Mutating an antibody Fv against a DUF2922 protein

The binder, an antibody Fv, covers one face of a helix, the loop that follows it and a neighbouring strand on a DUF2922 domain-containing protein from Bacillus thermotolerans. This surface is largely hydrophobic, with acidic side chains set among the nonpolar ones. Every structure and outcome described here is computed, and none is measured.

Target sequence: MNTVLELYFISQLGEEEKMTVRNPKPDLTADEIKSVMEDMIAADIFVTPSGAIASPSRARYVKRTTQDVEF

Starting design: VH: EVKLQESGGGLVQPGGSLKLSCATSGFTDDIYLMYWVRQTPEKRLEWVAYIFDVSNYRYYPDTVKGRFTISRDNAKNTLYLQMSRLKSEDTAMYYCARYDLVTHRSYWGQGTTVTVSS VL: DIVLTQSPSSLSASLGDTITITCHASQNVDNYLSWYQQKPGNIPKLLIYKASNLQTGVPSRFSGSGSGTGFTLTISSLQPEDIATYYCQQMYNKPFTFGGGTKLEIK

Predicted starting complex, target first:
């Protein structure tokens, strides 16, 4: 039931690659998230199936909720 | 607040193996990098393994690649460094460290000493 | 690998002095350059991140400047507690690397 932050990058081969932050801070601004993504690209330590991450694409918070249906 | 505590260092013969542990506590969530850094007797600092919060992506410089493995057990809040085929040049103080990418806070443990000697 | 060359390797100065330490990167690191302080017997402590940003709790007499390949750490009004070795460190490209260190003594 946790919120995750999904970070999407464009790889060197042009594919969109997702990376997920478990238990993210709930109040990150768009600028903070983009800055982190740029730092991740600069660090150049990630290996993806389609090469190194090369540019930010998008990001989103994802929260799963469930609602029981009573009979 | 974050705390990091290394353990598992010691004296080992060349060619031997050793597994270091880093117990972590007091985490606030962030987007972060965890790593092992060693400080040689000459006081030079060198990263030897990296693992990133958002994935199991891991990186090793050529000096240790194929000999060292970083891993993480999130259920136990513990970072590991498995070292094998140890050489005398691996003698150092080994620090466990975390860098928070949003806040730019840097956390280091007290270190654990590895001595590789005949 | 990006090599960081610090200058000087050691330095002796008086209380109240202002000193500078330089760090030259063999390749562009944009502003992804940090400065660490390691006091004798202690673990390294982050002072400056992204070239010029002072870490929380670090005295304002510390400052950093530079970009690309040339960086400077400045310490003004030297205090006795500033006895340490100072390291620059880049996180621009793998492997992340440290400079060789600058040992500061206060006479």
């Amino acid at each position: 039931m946790n919120t995750v932050l999904e970070l999407y990058f464009i790889s060197q081969l042009g594919e969109e690659e997702k990376m997920t932050v478990r238990n993210p801070k709930p109040d990150l601004t768009a600028d903070e998230i983009k800055s982190v993504m740029e730092d991740m690209i600069a660090a150049d330590i990630f290996v993806t199936p389609s090469g190194a991450i090369a540019s930010p694409s998008r990001a989103r918070y994802v929260k799963r909720t469930t609602q029981d249906v009573e009979f | 607040e974050v705390k990091l505590q290394e353990s598992g260092g010691g004296l080992v013969q060349p060619g031997g193996s050793l597994k270091l542990s880093c117990a972590t506590s007091g985490f606030t969530d962030d987007i972060y990098l965890m790593y092992w850094v060693r400080q040689t007797p000459e006081k030079r600092l060198e990263w030897v393994a990296y693992i990133f919060d958002v994935s199991n992506y891991r990186y090793y410089p050529d000096t240790v690649k194929g000999r060292f493995t970083i891993s993480r057990d999130n259920a136990k809040n513990t970072l590991y460094l498995q070292m094998s085929r140890l050489k005398s040049e691996d003698t150092a103080m080994y620090y466990c460290a975390r860098y928070d990418l949003v806040t730019h806070r840097s956390y280091w443990g007290q270190g654990t000493t590895v001595t590789v000697s005949s | 690998d990006i090599v960081l060359t610090q200058s000087p390797s050691s330095l002796s100065a008086s209380l109240g002095d202002t000193i500078t330490i330089t760090c030259h990167a063999s390749q562009n690191v944009d502003n992804y350059l940090s400065w660490y302080q390691q006091k004798p017997g202690n673990i390294p402590k982050l002072l400056i991140y992204k070239a010029s940003n002072l870490q929380t709790g670090v005295p304002s007499r510390f400052s950093g400047s530079g970009s690309g390949t040339g960086f400077t750490l400045t310490i003004s009004s030297l205090q006795p507690e500033d006895i340490a070795t100072y390291y620059c460190q880049q996180m621009y490209n793998k492997p992340f690397t440290f400079g060789g260190g600058t040992k500061l003594e206060i006479k």

Residues are numbered sequentially along each chain, not by an antibody scheme. Each candidate is made from the current lead, initially the starting design, and compared with it.

Candidate 1. Heavy-chain Y59D replaces a tyrosine that only grazes target I45. The mutation is predicted to be neutral and is not kept. The aspartate makes no steady contact, and the light chain loses some contacts with target A43 and D44. This position probably lies too far toward the rim to matter much.

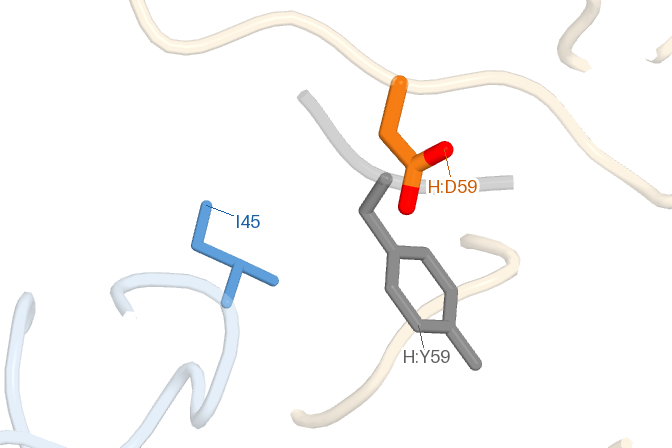
Heavy-chain Y59D beside target I45, with the old side chain in gray, the new one in orange and the target in blue. The close-ups each come from a single predicted structure, whose polar contacts are dashed; some don't hold up in repeat predictions, and the text doesn't count them.

Candidate 2. Heavy-chain L101F comes with light-chain Y92R. The leucine rests on target V36 and the tyrosine on target A42. Predicted affinity increases, and this becomes the current lead. The phenylalanine lies across target D39, M40, A43 and F46, while the arginine stays against A42 and adds a hydrogen bond to its backbone. The ring may fill the hydrophobic surface better and the arginine may anchor the helix end, but their shares cannot be separated here.

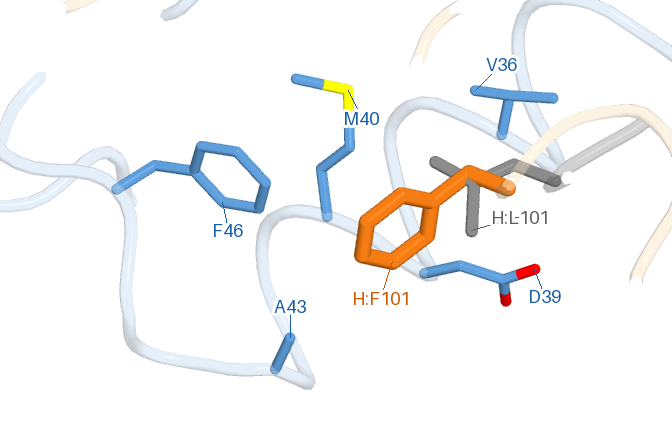
Heavy-chain L101F with target V36, D39, M40, A43 and F46.

Candidate 3. Heavy-chain D30A trims an aspartate that lies against target K25. By the model, the result is less likely to bind. The alanine only brushes target V21, N23, P24 and K25, and heavy-chain D29 loses its contact with target N23. An acidic group near the target lysine may be useful, or the aspartate may help shape CDR-H1.

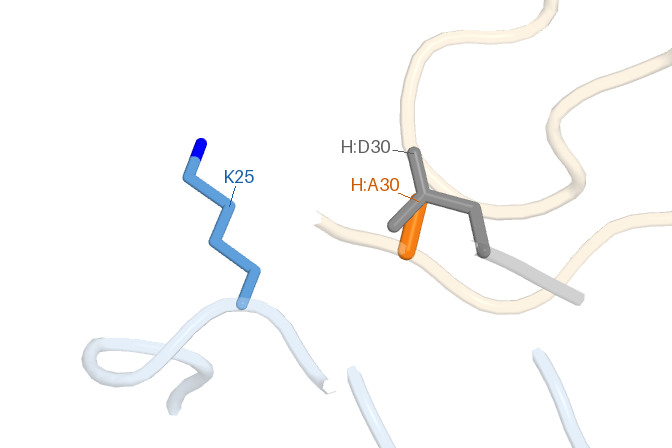
Heavy-chain D30A next to target K25.

Candidate 4. Heavy-chain I31V is paired with light-chain K94P. The isoleucine touches target V21 and V36; the lysine touches target D44 and I45 and hydrogen-bonds to the D44 backbone. The pair is predicted to be deleterious. Valine sits on target V21 and M40, and proline keeps both of the lysine's neighbours but not the hydrogen bond. Losing that bond is a plausible cost, though the shorter valine and shifted contacts elsewhere could also contribute.

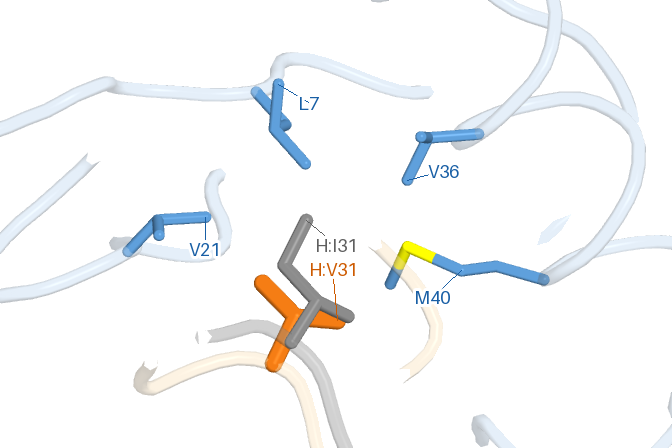
Heavy-chain I31V among target L7, V21, V36 and M40.

Candidate 5. Light-chain M91Y changes a methionine in marginal contact with target A42 and A43. Predicted affinity decreases. The tyrosine is no more engaged with those residues, and heavy-chain D30 loses its contact with target K25. The contacts offer no clear explanation.

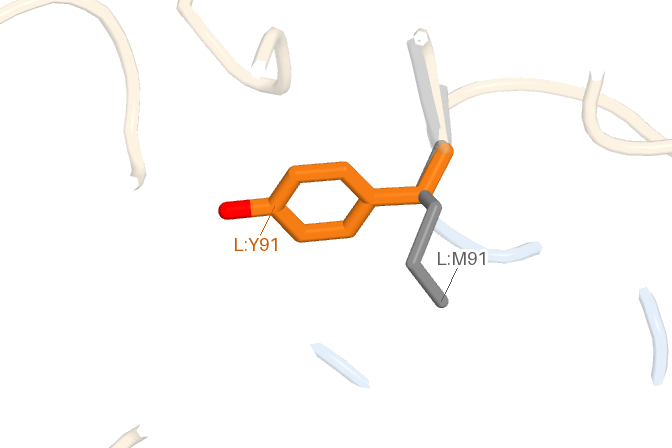
Light-chain M91Y, with no target residue near enough to be drawn.

Candidate 6. Light-chain N93K/F96Y alters CDR-L3, where the asparagine skims target A42 and D44 and the phenylalanine rests on target A43 and I45. The combination is predicted to be beneficial, and both mutations join the current lead. The tyrosine keeps the I45 contact and hydrogen-bonds to the A43 backbone, whereas the new lysine scarcely reaches D44. The backbone of light-chain K94 also gains a hydrogen bond to target D44. The added hydroxyl is a likely contributor, and positive charge near an acidic patch may help too.

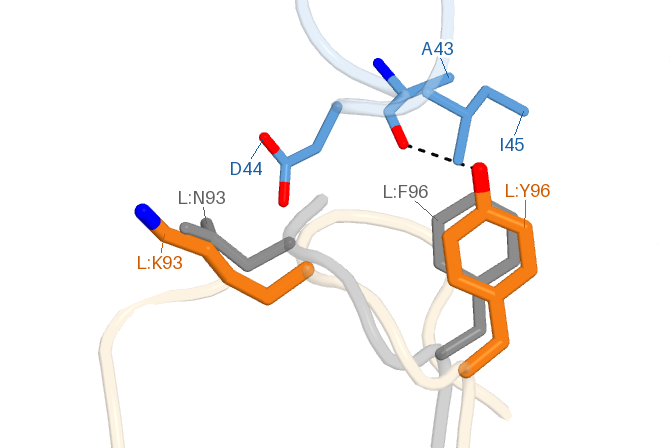
Light-chain N93K/F96Y with target A43, D44 and I45.

Candidate 7. Light-chain Y32N/R92I replaces a tyrosine that hydrogen-bonds to target D39 and lies against D39 and A42, along with the arginine bonded to the A42 backbone. Predicted affinity decreases sharply. The model cannot place the binder reliably, so the new contacts are unknown. Removing polar anchors from both positions may leave the light chain with little hold on the helix.

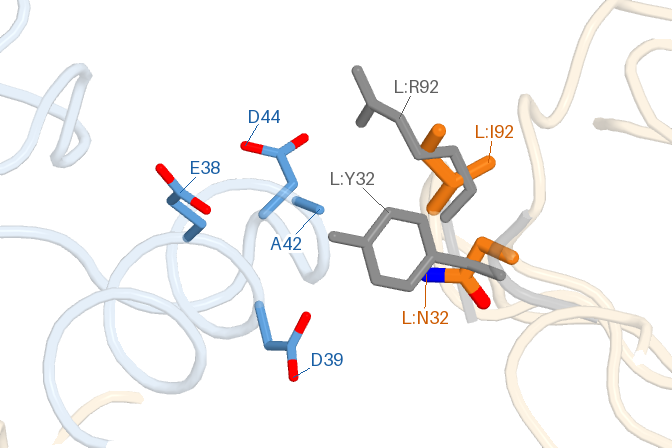
Light-chain Y32N/R92I with target E38, D39, A42 and D44.

Candidate 8. Light-chain R92E reverses the charge of the arginine that contacts target A42 and bonds to its backbone. This single mutation is predicted to be strongly deleterious. Glutamate hardly meets A42, the light-chain K94 backbone loses its bond to target D44, and heavy-chain V102 leaves target L28. A carboxylate cannot donate a hydrogen bond to a backbone carbonyl, and nearby target aspartates probably repel it.

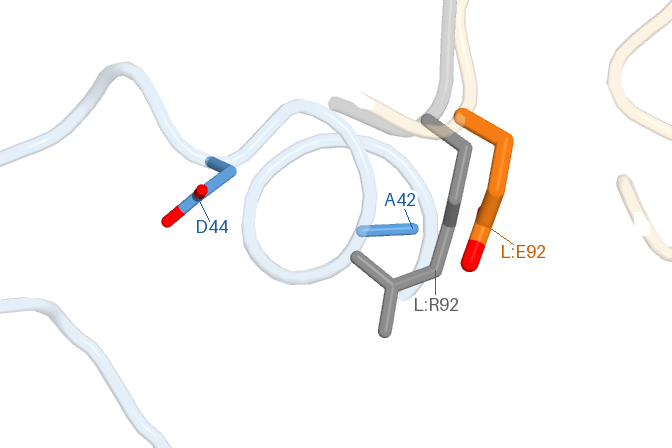
Light-chain R92E beside target A42 and D44.

Candidate 9. In heavy-chain Y57R/V102D, the outgoing tyrosine contacts target I45 and V47, and the outgoing valine contacts target L28. The design is far less likely to bind, by the model. Arginine retains only V47, while aspartate loses L28 and merely grazes target K25 and V36. Placing charges against hydrophobic side chains is the likely problem, at either site or both.

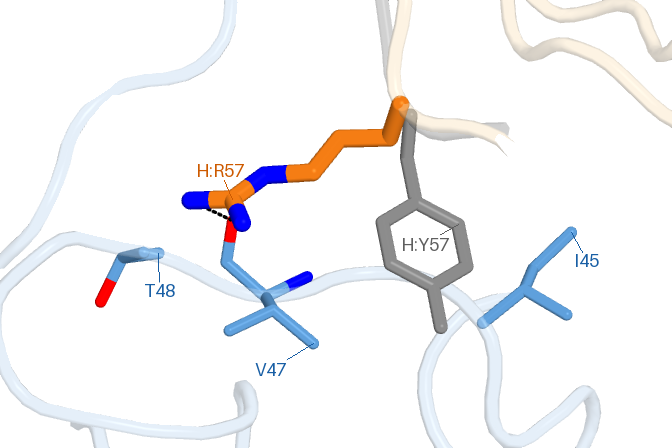
Heavy-chain Y57R with target I45, V47 and T48.

Candidate 10. Heavy-chain S55N/F101E changes a serine in faint contact with target V47 and the phenylalanine covering target D39, M40, A43 and F46. A large decrease in predicted affinity follows, and no dependable model of the complex emerges. A glutamate facing nonpolar residues and target D39 is the more obvious suspect, although the asparagine is not tested separately.

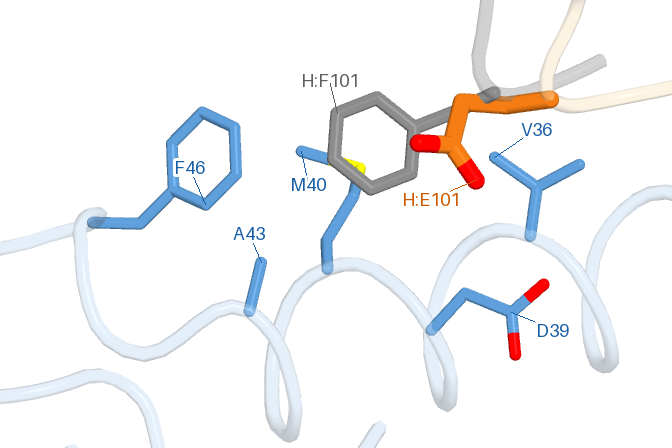
Heavy-chain F101E with target V36, D39, M40, A43 and F46.

Candidate 11. Light-chain R92Y/Y96F restores the starting residues in place of side chains that bond to the backbone of target A42 and A43. The reversion is predicted to be deleterious. Tyrosine still lies on A42, and phenylalanine on target A43 and I45, but both hydrogen bonds disappear, as does the one from the light-chain K94 backbone to target D44. This suggests that the helix end rewards hydrogen-bond donors beyond simple packing.

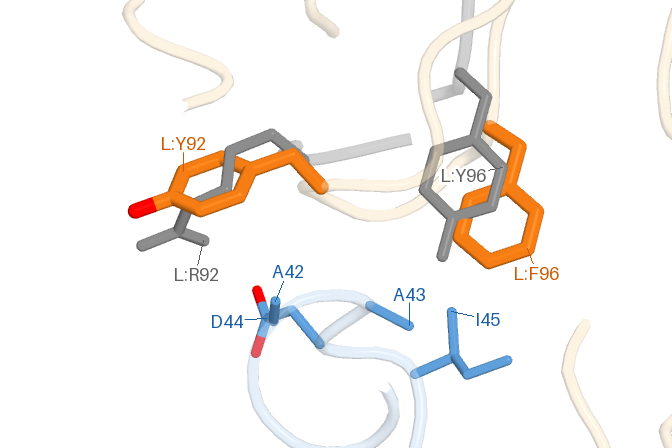
Light-chain R92Y/Y96F along target A42, A43, D44 and I45.

Candidate 12. Heavy-chain I31V is combined with light-chain R92F. The isoleucine now rests on target V21 and M40, and the arginine bonds to the target A42 backbone. Predicted affinity goes down. Valine keeps the same partners; phenylalanine contacts A42 without a hydrogen bond, and the light-chain K94 backbone again releases target D44. The missing arginine seems the likelier cause, but a cost from the smaller valine cannot be excluded.

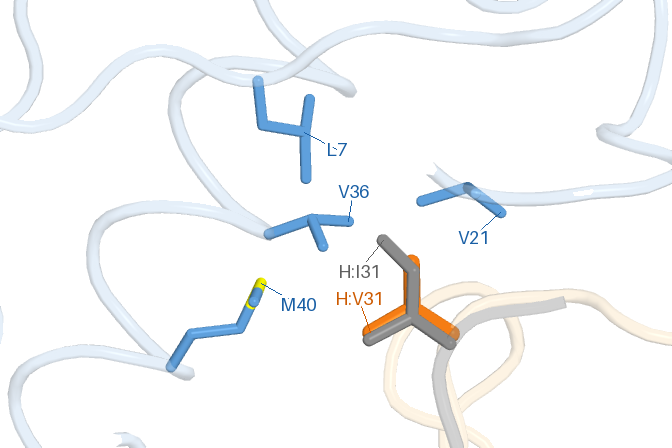
Heavy-chain I31V with target L7, V21, V36 and M40.

Candidate 13. Heavy-chain F52Y/F101L changes two phenylalanines that both touch target F46, the latter also covering target D39, M40 and A43. The model rates this design less likely to bind. Tyrosine preserves the F46 contact, while leucine retains F46 alone, and heavy-chain V102 loses target L28. Reduced coverage of the helix probably matters, though the added hydroxyl may carry its own penalty.

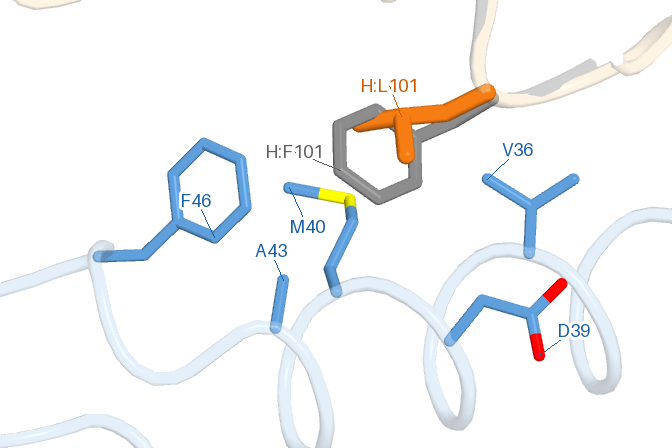
Heavy-chain F101L facing target V36, D39, M40, A43 and F46.

Candidate 14. Heavy-chain D30E accompanies light-chain R92G. The aspartate by now only skims target V21, R22 and K25, while the arginine holds the target A42 backbone. Together the mutations are predicted to be deleterious. Glutamate just reaches V21 and glycine just reaches A42, with no hydrogen bond. The heavy-chain V102 contact with target L28 and the light-chain K94 backbone bond to target D44 are also lost. Removing the arginine side chain is again a plausible explanation.

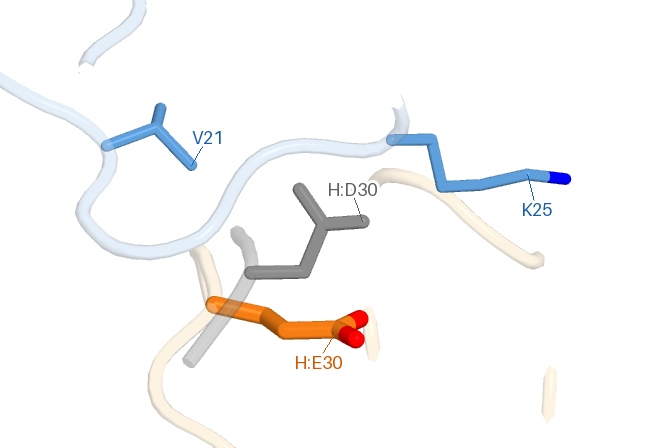
Heavy-chain D30E near target V21 and K25.

Candidate 15. Heavy-chain Y57N puts a small amide in place of the ring lying on target I45 and V47. Predicted affinity increases, making this the current lead. Asparagine keeps the V47 contact and hydrogen-bonds to the I45 backbone. Heavy-chain I31 and F52 gain contacts with target M19, and heavy-chain S55 with target F46, so the shorter side chain may let CDR-H2 settle closer. Meanwhile heavy-chain D29 loses target R22, heavy-chain F101 loses target F46, and the light-chain K94 backbone loses its bond to target D44, suggesting that these interactions are dispensable.

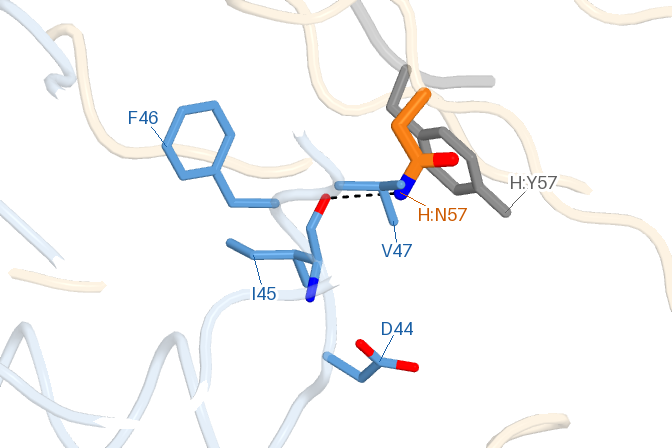
Heavy-chain Y57N with target D44, I45, F46 and V47.

Candidate 16. Heavy-chain V54L is joined by light-chain K94P. The valine sits on target M19, and the lysine forms both a salt bridge with target D44 and a hydrogen bond to its backbone. By the model, binding becomes less likely. Leucine only brushes target T20, and heavy-chain I31 and F52 also come away from M19. Proline contacts target D44 and I45 but makes neither polar interaction. Crowding at the strand, loss of the lysine, or both may be responsible.

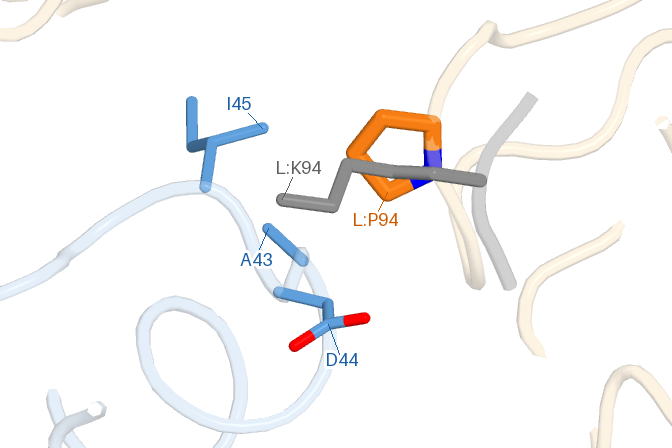
Light-chain K94P with target A43, D44 and I45.

The best design overall is candidate 15, which carries heavy-chain Y57N/L101F and light-chain Y92R/N93K/F96Y. By the model it is far more likely to bind than the starting design, and its interface is predicted with confidence.

Final design: VH: EVKLQESGGGLVQPGGSLKLSCATSGFTDDIYLMYWVRQTPEKRLEWVAYIFDVSNNRYYPDTVKGRFTISRDNAKNTLYLQMSRLKSEDTAMYYCARYDFVTHRSYWGQGTTVTVSS VL: DIVLTQSPSSLSASLGDTITITCHASQNVDNYLSWYQQKPGNIPKLLIYKASNLQTGVPSRFSGSGSGTGFTLTISSLQPEDIATYYCQQMRKKPYTFGGGTKLEIK

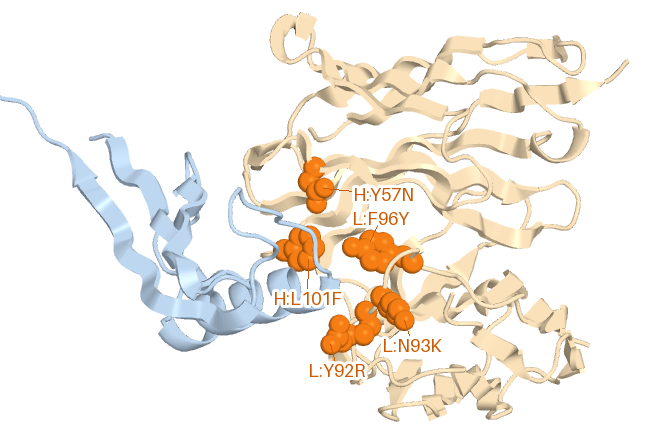
The whole final complex, with the target in pale blue, the binder in pale orange and side chains that differ from the start as orange spheres.

Against this target, the predictions favor a hydrophobic centre bordered by hydrogen bonds to the target backbone. In the centre, they favor an aromatic ring at heavy-chain 101, over target D39, M40, A43 and I45. Nonpolar heavy-chain I31, F52 and V54 gather around target M19, and heavy-chain V102 covers target L28 and V36.

Along the helix end and the following loop, the favored side chains are hydrogen-bond donors: light-chain R92 for the backbone of target A42, light-chain Y96 for that of A43, and the compact heavy-chain N57 for that of I45. The target's acidic residues are met by light-chain Y32 and K50 at D39, and by light-chain K94 at D44.

Single mutations argue against glutamate at light-chain 92 above all, and also against alanine at heavy-chain 30 and tyrosine at light-chain 91. With less certainty, because the mutations come in pairs, the predictions disfavor acids at heavy-chain 101 and 102, arginine at heavy-chain 57, shortening heavy-chain I31, enlarging heavy-chain V54, and giving up the polar contacts of light-chain Y32 or K94.